Designing a minibinder for gamma-glutamylcyclotransferase

The surface this binder covers, on gamma-glutamylcyclotransferase from Pseudoalteromonadaceae, spans several helices and the neighbouring loops and strands. The binder has 74 residues, arranged as three helices and a short tail. All structures and binding outcomes here are computed by a model rather than measured.

Target sequence: MSNKPHINFAFGSNLSTKRLFARLPQARCLGVAKLYQHRLTFNMLSTDGSAKCTIEPTSYRDDVVIGVLYGLDDEELAMLDAIEGERYDRVSIEVDSAQHGLIEAYCYIANTFIEDQLPFDWYVQHVLNGALEHTFPSEYVALIEAQTHVTDHFTERSEREWQLHRPLKKTKKA

Starting binder: ESEKLRKRKKRVAKLFKKRLKEYQKEHGPLSDEALDDLIKIFEDFFKVLGLFDSMTDEEFVDFLFYLFEGMNRN

This is the structural model for those sequences.
Amino acid sequence: MSNKPHINFAFGSNLSTKRLFARLPQARCLGVAKLYQHRLTFNMLSTDGSAKCTIEPTSYRDDVVIGVLYGLDDEELAMLDAIEGERYDRVSIEVDSAQHGLIEAYCYIANTFIEDQLPFDWYVQHVLNGALEHTFPSEYVALIEAQTHVTDHFTERSEREWQLHRPLKKTKKA
Amino acid sequence: ESEKLRKRKKRVAKLFKKRLKEYQKEHGPLSDEALDDLIKIFEDFFKVLGLFDSMTDEEFVDFLFYLFEGMNRN
């Protein structure tokens, strides 16, 4: 934390540390945190026309978003801003970390929404794999697993994204 | 060190310009807004090119277009 003064709370595909480090190789994973009285939704309108994650406040005490904290320097924060683009706003929120207590972090909240479009199957899988990597509660994982999604018919993109979920399989030749 | 990185930066900038030309030939001209998005990704990652020593120049430039195509993925 000393040379990574900015803390980002990731709740979507950036839950995957492997995926986040592929983009920001010097970022520092600071562990899991909770954002109370919020819920995860898949209704941010992405530039690819599909839905992506955002969060929204609720009045219900039992509603929680679980995420991963990443420590970033000034340059990494600027790089993440560029990657997330202008359809997200970076805002400050207070999260509850088992390791660090209540802390202030940044997160990216959608400013552009869609109601009638679903996320791509590979995107939901990125979110799911991140949740599994960090051993999120099974009830939370089940909510992600239940998220309705669609096939990405742009084959090149779909193949590229699904390849990220199969890093351990090696093809042996005879 | 800074000399090796300076030479790499020259190669990467040339390759990016070439790939942008090829990309627009394949996908049509980018809007001003899309081009600004891609240039911002290029500039921000180019500043820290030294963090990407594990990638070839070609892999790095391909990575930038991958990021551009995958913007807004939080």

Each variant is made from, and compared with, the template, meaning the best design so far. Residues belong to the binder unless marked as the target's.

What does Arg73Gly do in the tail?

Prediction: Computed binding goes up sharply, and this variant becomes the template. Arginine forms a salt bridge with target Glu161 but lies near the target's positive Arg19, Arg23 and Arg160. Glycine keeps the backbone hydrogen bonds to target Ser13 and Tyr123 and also reaches target Glu84. Relief from repulsion and crowding probably explains the gain.

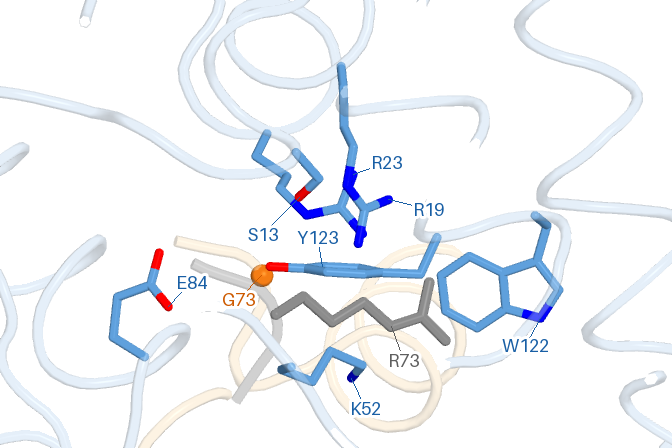
Arg73Gly, with the old side chain gray, the new one orange and target residues blue, including Ser13, Arg19, Arg23 and Glu84. Here and below, any dashes link polar atoms that lie close in one sampled model; a bond that most other predictions lack is treated as absent in the text.

How does Glu69Ala fare in helix 3?

Prediction: It ranks far lower. Glutamate pairs with target Arg160 and rests against target Phe154 and Arg157, while alanine makes no lasting contact. A negative charge appears to suit this arginine-rich patch.

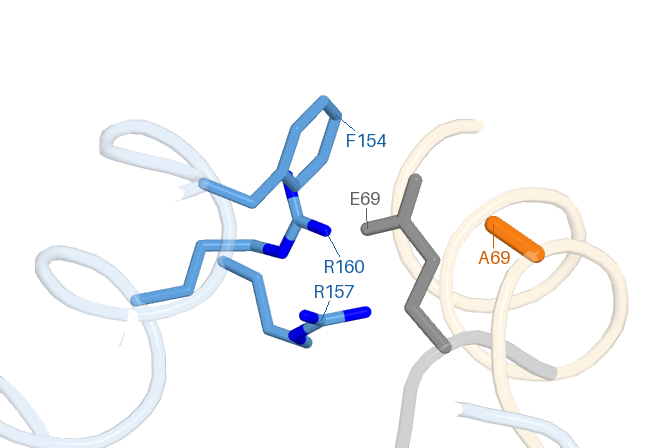
Glu69Ala beside target Phe154, Arg157 and Arg160.

What follows from Leu51Arg in helix 2?

Prediction: The edit is expected to help and is carried forward. Leucine only grazes target Gln26. Arginine hydrogen-bonds to it and forms salt bridges with target Asp73, Glu75 and Glu76. Matching this acidic cluster seems to outweigh the nearby positive charge of target Lys4.

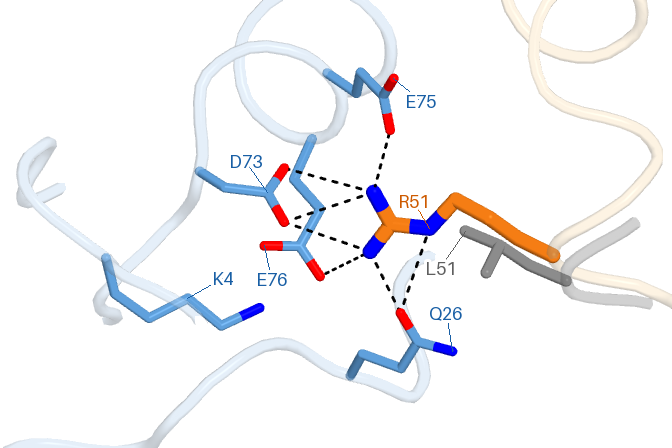
Leu51Arg with target Lys4, Gln26, Asp73, Glu75 and Glu76.

Where does Asp37Thr, also in helix 2, rank?

Prediction: Lower than the template. Aspartate brushes target Thr47, and threonine has no steady partner. In the tail, Asn72 loses a backbone hydrogen bond to target Tyr88, but these small shifts do not clearly explain the drop.

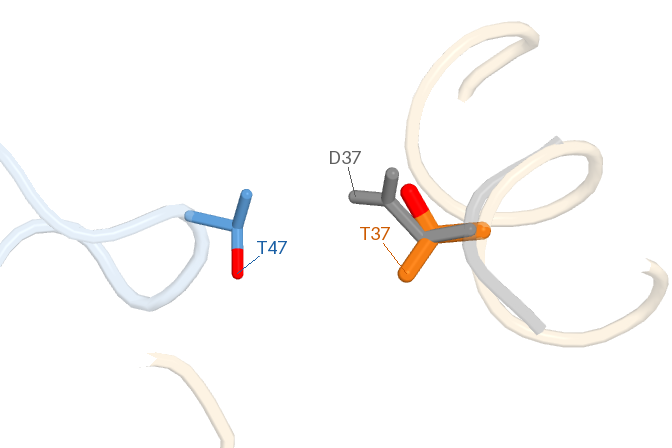
Asp37Thr near target Thr47.

What happens with Gly73Tyr in the tail?

Prediction: Computed binding goes down. Tyrosine retains glycine's backbone hydrogen bonds and adds packing against target Arg19, Arg23, Trp122 and Glu161, while Gly70 and Asn72 lose backbone bonds to the target. Since arginine also trails glycine, bulk here may disturb how the tail sits.

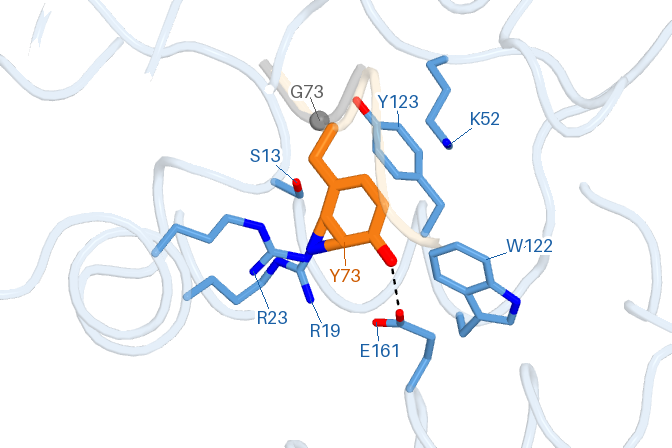
Gly73Tyr among target Ser13, Arg19, Arg23, Trp122 and Glu161.

What is the effect of Phe45His in helix 2?

Prediction: It is expected to hurt badly. Phenylalanine lies against target Met79 and Ile83, a nonpolar patch that probably suits the smaller, more polar histidine poorly. The model cannot place this variant reliably, so its contacts are unknown.

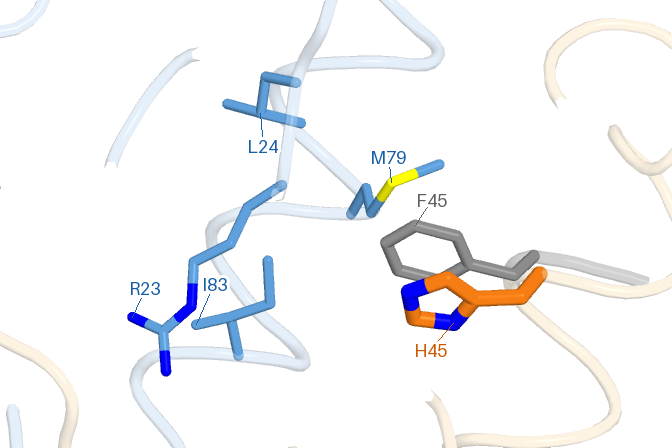
Phe45His with target Arg23, Leu24, Met79 and Ile83.

How do Ile41Phe and Phe45Glu fare together in helix 2?

Prediction: The pair ranks far lower. Phe41 keeps isoleucine's contact with target Ala82 and adds target Ile83. Glu45 only skims target Met79 and Ala82, and Val48 loses its packing. A charge facing nonpolar surface is a likely cause, although neither edit is tested alone.

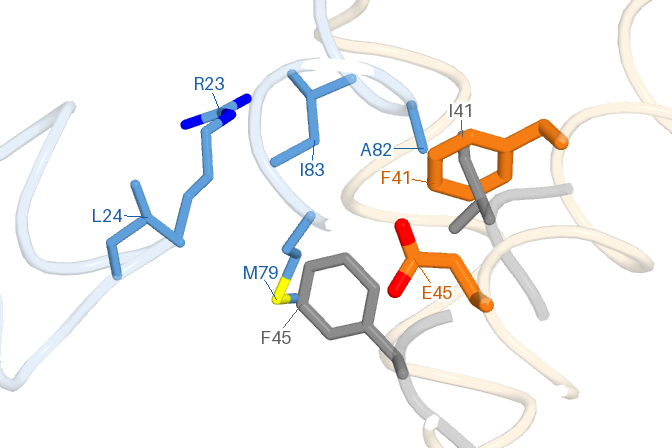
Ile41Phe and Phe45Glu facing target Met79, Ala82 and Ile83.

What about His27Ile in helix 1 with Asn72Val in the tail?

Prediction: Computed binding falls steeply. In the template, His27 touches target Phe154, while Asn72 packs against target Met44 and hydrogen-bonds to target Ser46, Thr47 and Glu84. Valine's side chain cannot form such bonds, but the variant's placement is uncertain and either edit could be responsible.

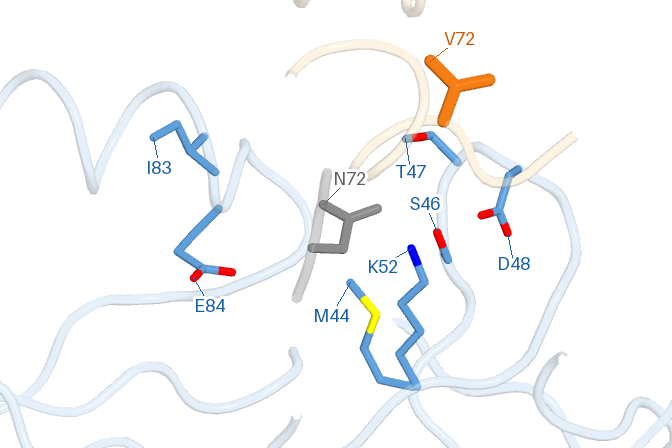
Asn72Val, overlaid on the template's pose, near target Met44, Ser46, Thr47 and Glu84.

What does Phe46Leu do in helix 2?

Prediction: The ranking is essentially unchanged, and the template stays. Neither side chain keeps in touch with the target, which may be why the swap is tolerated.

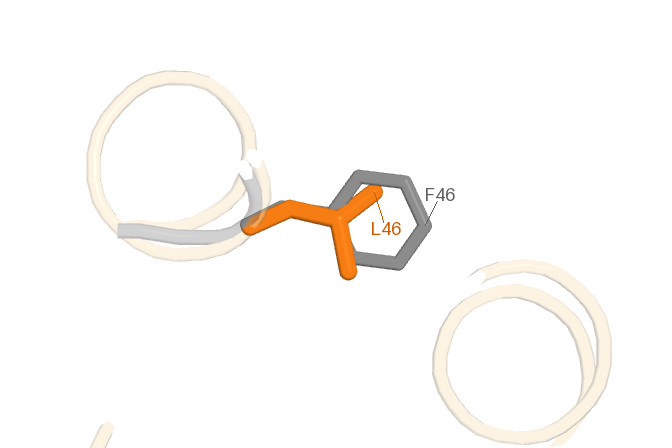
Phe46Leu, with no target residue close enough to draw.

How does Phe63Asp in helix 3 compare?

Prediction: It ranks much lower. Phenylalanine leans on target Arg23, whereas aspartate finds no stable partner despite its opposite charge. Aromatic rings often pack well against arginine, and that packing seems more useful here than a short acidic group.

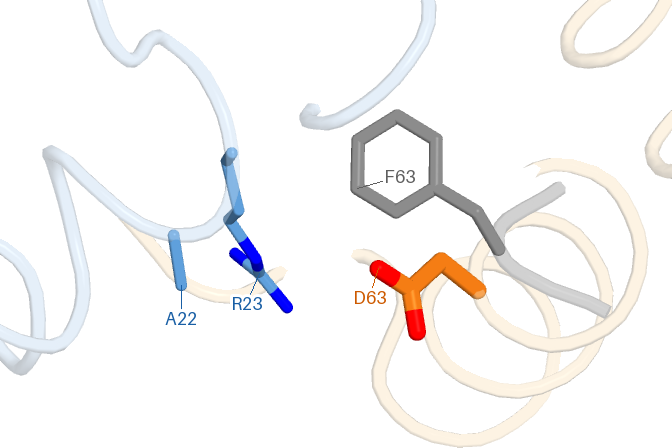
Phe63Asp beside target Ala22 and Arg23.

What comes of Phe52Leu, in the loop after helix 2?

Prediction: This edit is expected to hurt. Phenylalanine's light touch on target Met79 disappears, and neighbouring Arg51 loses its salt bridge to target Glu76. The ring may help position this end of the helix.

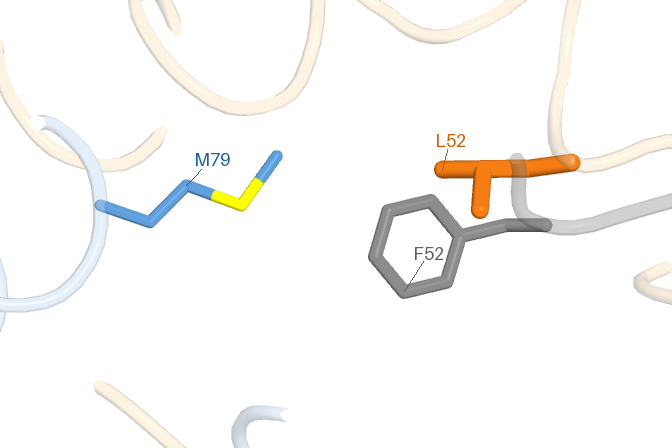
Phe52Leu near target Met79.

Where does Asn74Trp, at the tip of the tail, rank?

Prediction: It ranks lower. Asparagine sits against target Phe11 and Tyr88 and hydrogen-bonds to the backbone of target Tyr108. Tryptophan trades that bond for one to target Phe9 and packs more widely, reaching target Ala10, Asn14 and Leu80. A small polar residue may simply fit this pocket better.

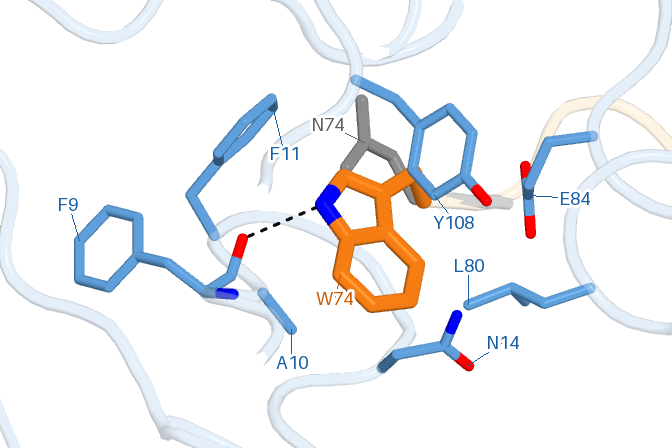
Asn74Trp among target Phe9, Phe11, Leu80, Glu84 and Tyr108.

What do Asp44Val in helix 2 and Phe63Tyr in helix 3 do together?

Prediction: Computed binding goes up, and both edits enter the template. Aspartate touches only target Ala82, while valine also covers the target's nonpolar Ala78 and Met79. Where phenylalanine rests on target Arg23, tyrosine hydrogen-bonds to the backbone of target Ala22 and Arg23. Both are plausible gains, but their shares cannot be separated.

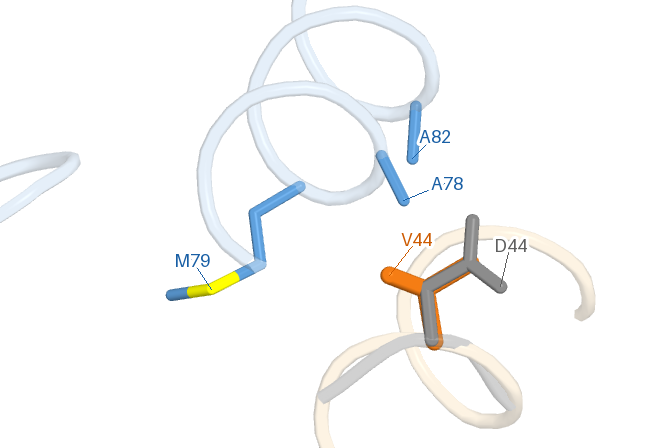
Asp44Val facing target Ala78, Met79 and Ala82.

How does Ile41Trp with Phe45Leu fare in helix 2?

Prediction: The variant ranks far lower. The template residues cover target Ala82, Met79 and Ile83, but no dependable arrangement emerges for their replacements. Too much bulk at 41, too little at 45, or both could spoil the fit.

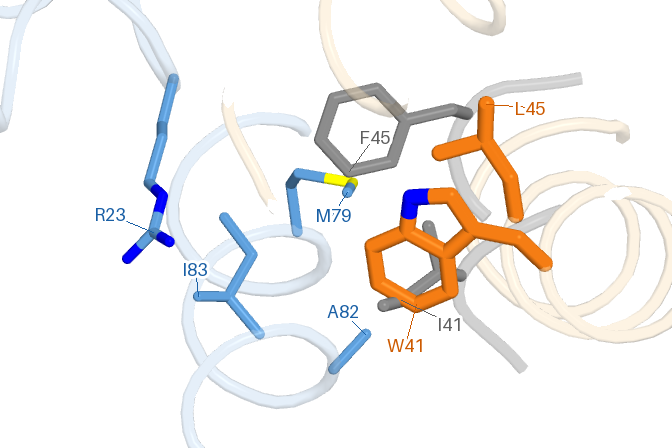
Ile41Trp and Phe45Leu with target Arg23, Met79, Ala82 and Ile83.

What if Phe45Leu is paired with Val48Glu on the same helix?

Prediction: Computed binding drops. Leucine keeps phenylalanine's contact with target Met79 but misses target Ile83. Glu48 touches target Glu75 as valine does, but brings like charges together. Reduced packing and repulsion may each contribute.

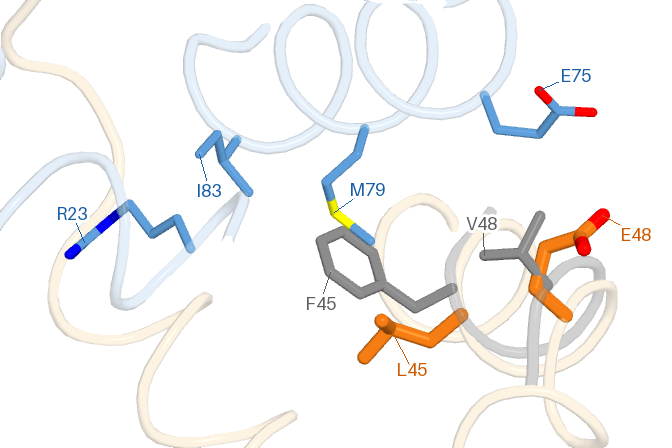
Phe45Leu and Val48Glu near target Glu75, Met79 and Ile83.

What is the effect of Gly70Gln at the end of helix 3?

Prediction: Computed binding holds about level, so glycine stays. Glutamine keeps the backbone hydrogen bonds to target Arg19 and Arg23, adds side-chain bonds to both and touches target Glu161. The contacts do not explain why this brings no gain.

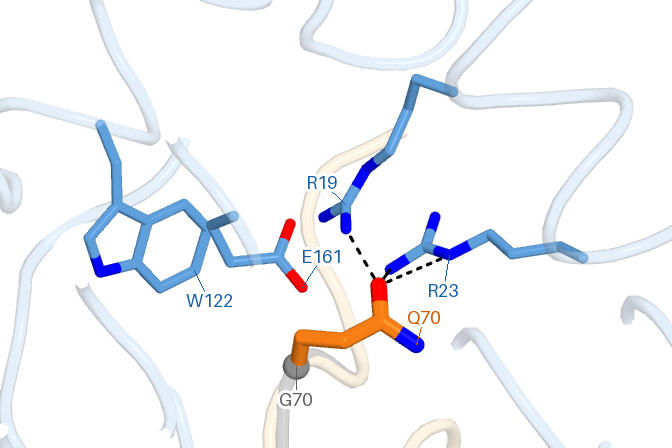
Gly70Gln with target Arg19, Arg23, Trp122 and Glu161.

How does Tyr66Val in helix 3 compare?

Prediction: It ranks about the same and is not carried forward. Tyrosine lies against target Ala22 and Arg160, and valine retains only the latter. The ring appears dispensable here.

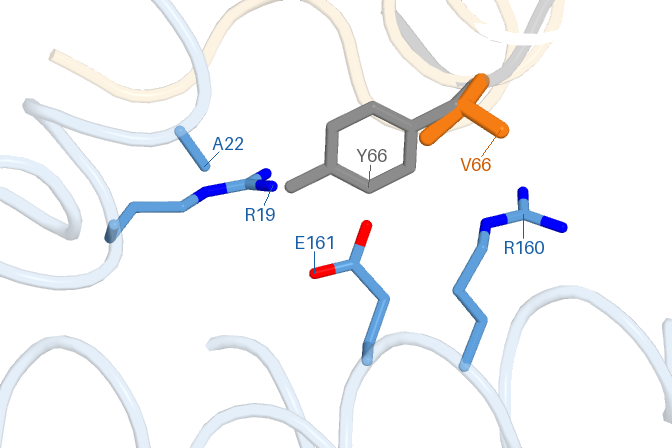
Tyr66Val beside target Arg19, Ala22, Arg160 and Glu161.

The best design overall carries Asp44Val, Leu51Arg, Phe63Tyr and Arg73Gly. It ranks far higher than the start, and its interface is predicted with confidence.

Final binder: ESEKLRKRKKRVAKLFKKRLKEYQKEHGPLSDEALDDLIKIFEVFFKVLGRFDSMTDEEFVDYLFYLFEGMNGN

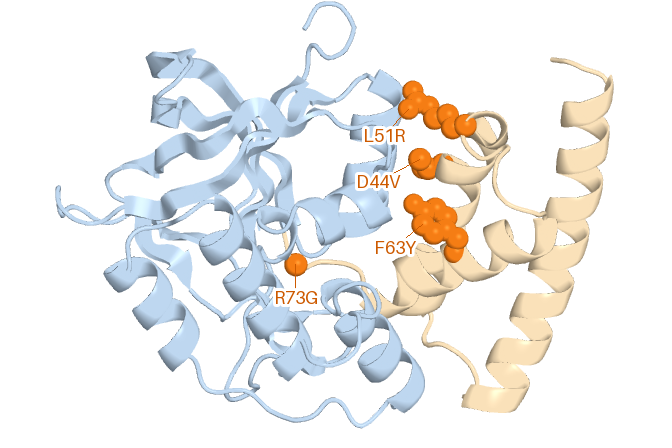
The whole final complex, with the target pale blue, the binder pale orange and side chains that differ from the start as orange spheres.

Against this target, the predictions favor a nonpolar face on helix 2, with Phe45 on target Met79 and Ile83, flanked by Ile41, Val44 and Val48, and with Phe52 in the following loop. They favor complementary charges to either side: Arg51 for target Asp73, Glu75 and Glu76, and Glu69 for target Arg160. Position 63 does best with an aromatic ring beside target Arg23, although tyrosine there and valine at 44 are supported only as a pair. In the tail, they favor Gly73 between the hydrogen-bonding Asn72 and Asn74, with the evidence for Asn72 also coming from a paired edit.

Positions 46, 66 and 70 tolerate the replacements tried. The predictions argue against polar residues at 45, bulk at 73 or 74, aspartate at 63, threonine at 37 and loss of the acid at 69. They also caution against judging an edit by added contacts alone, since larger tail residues touch more of the target and still rank lower.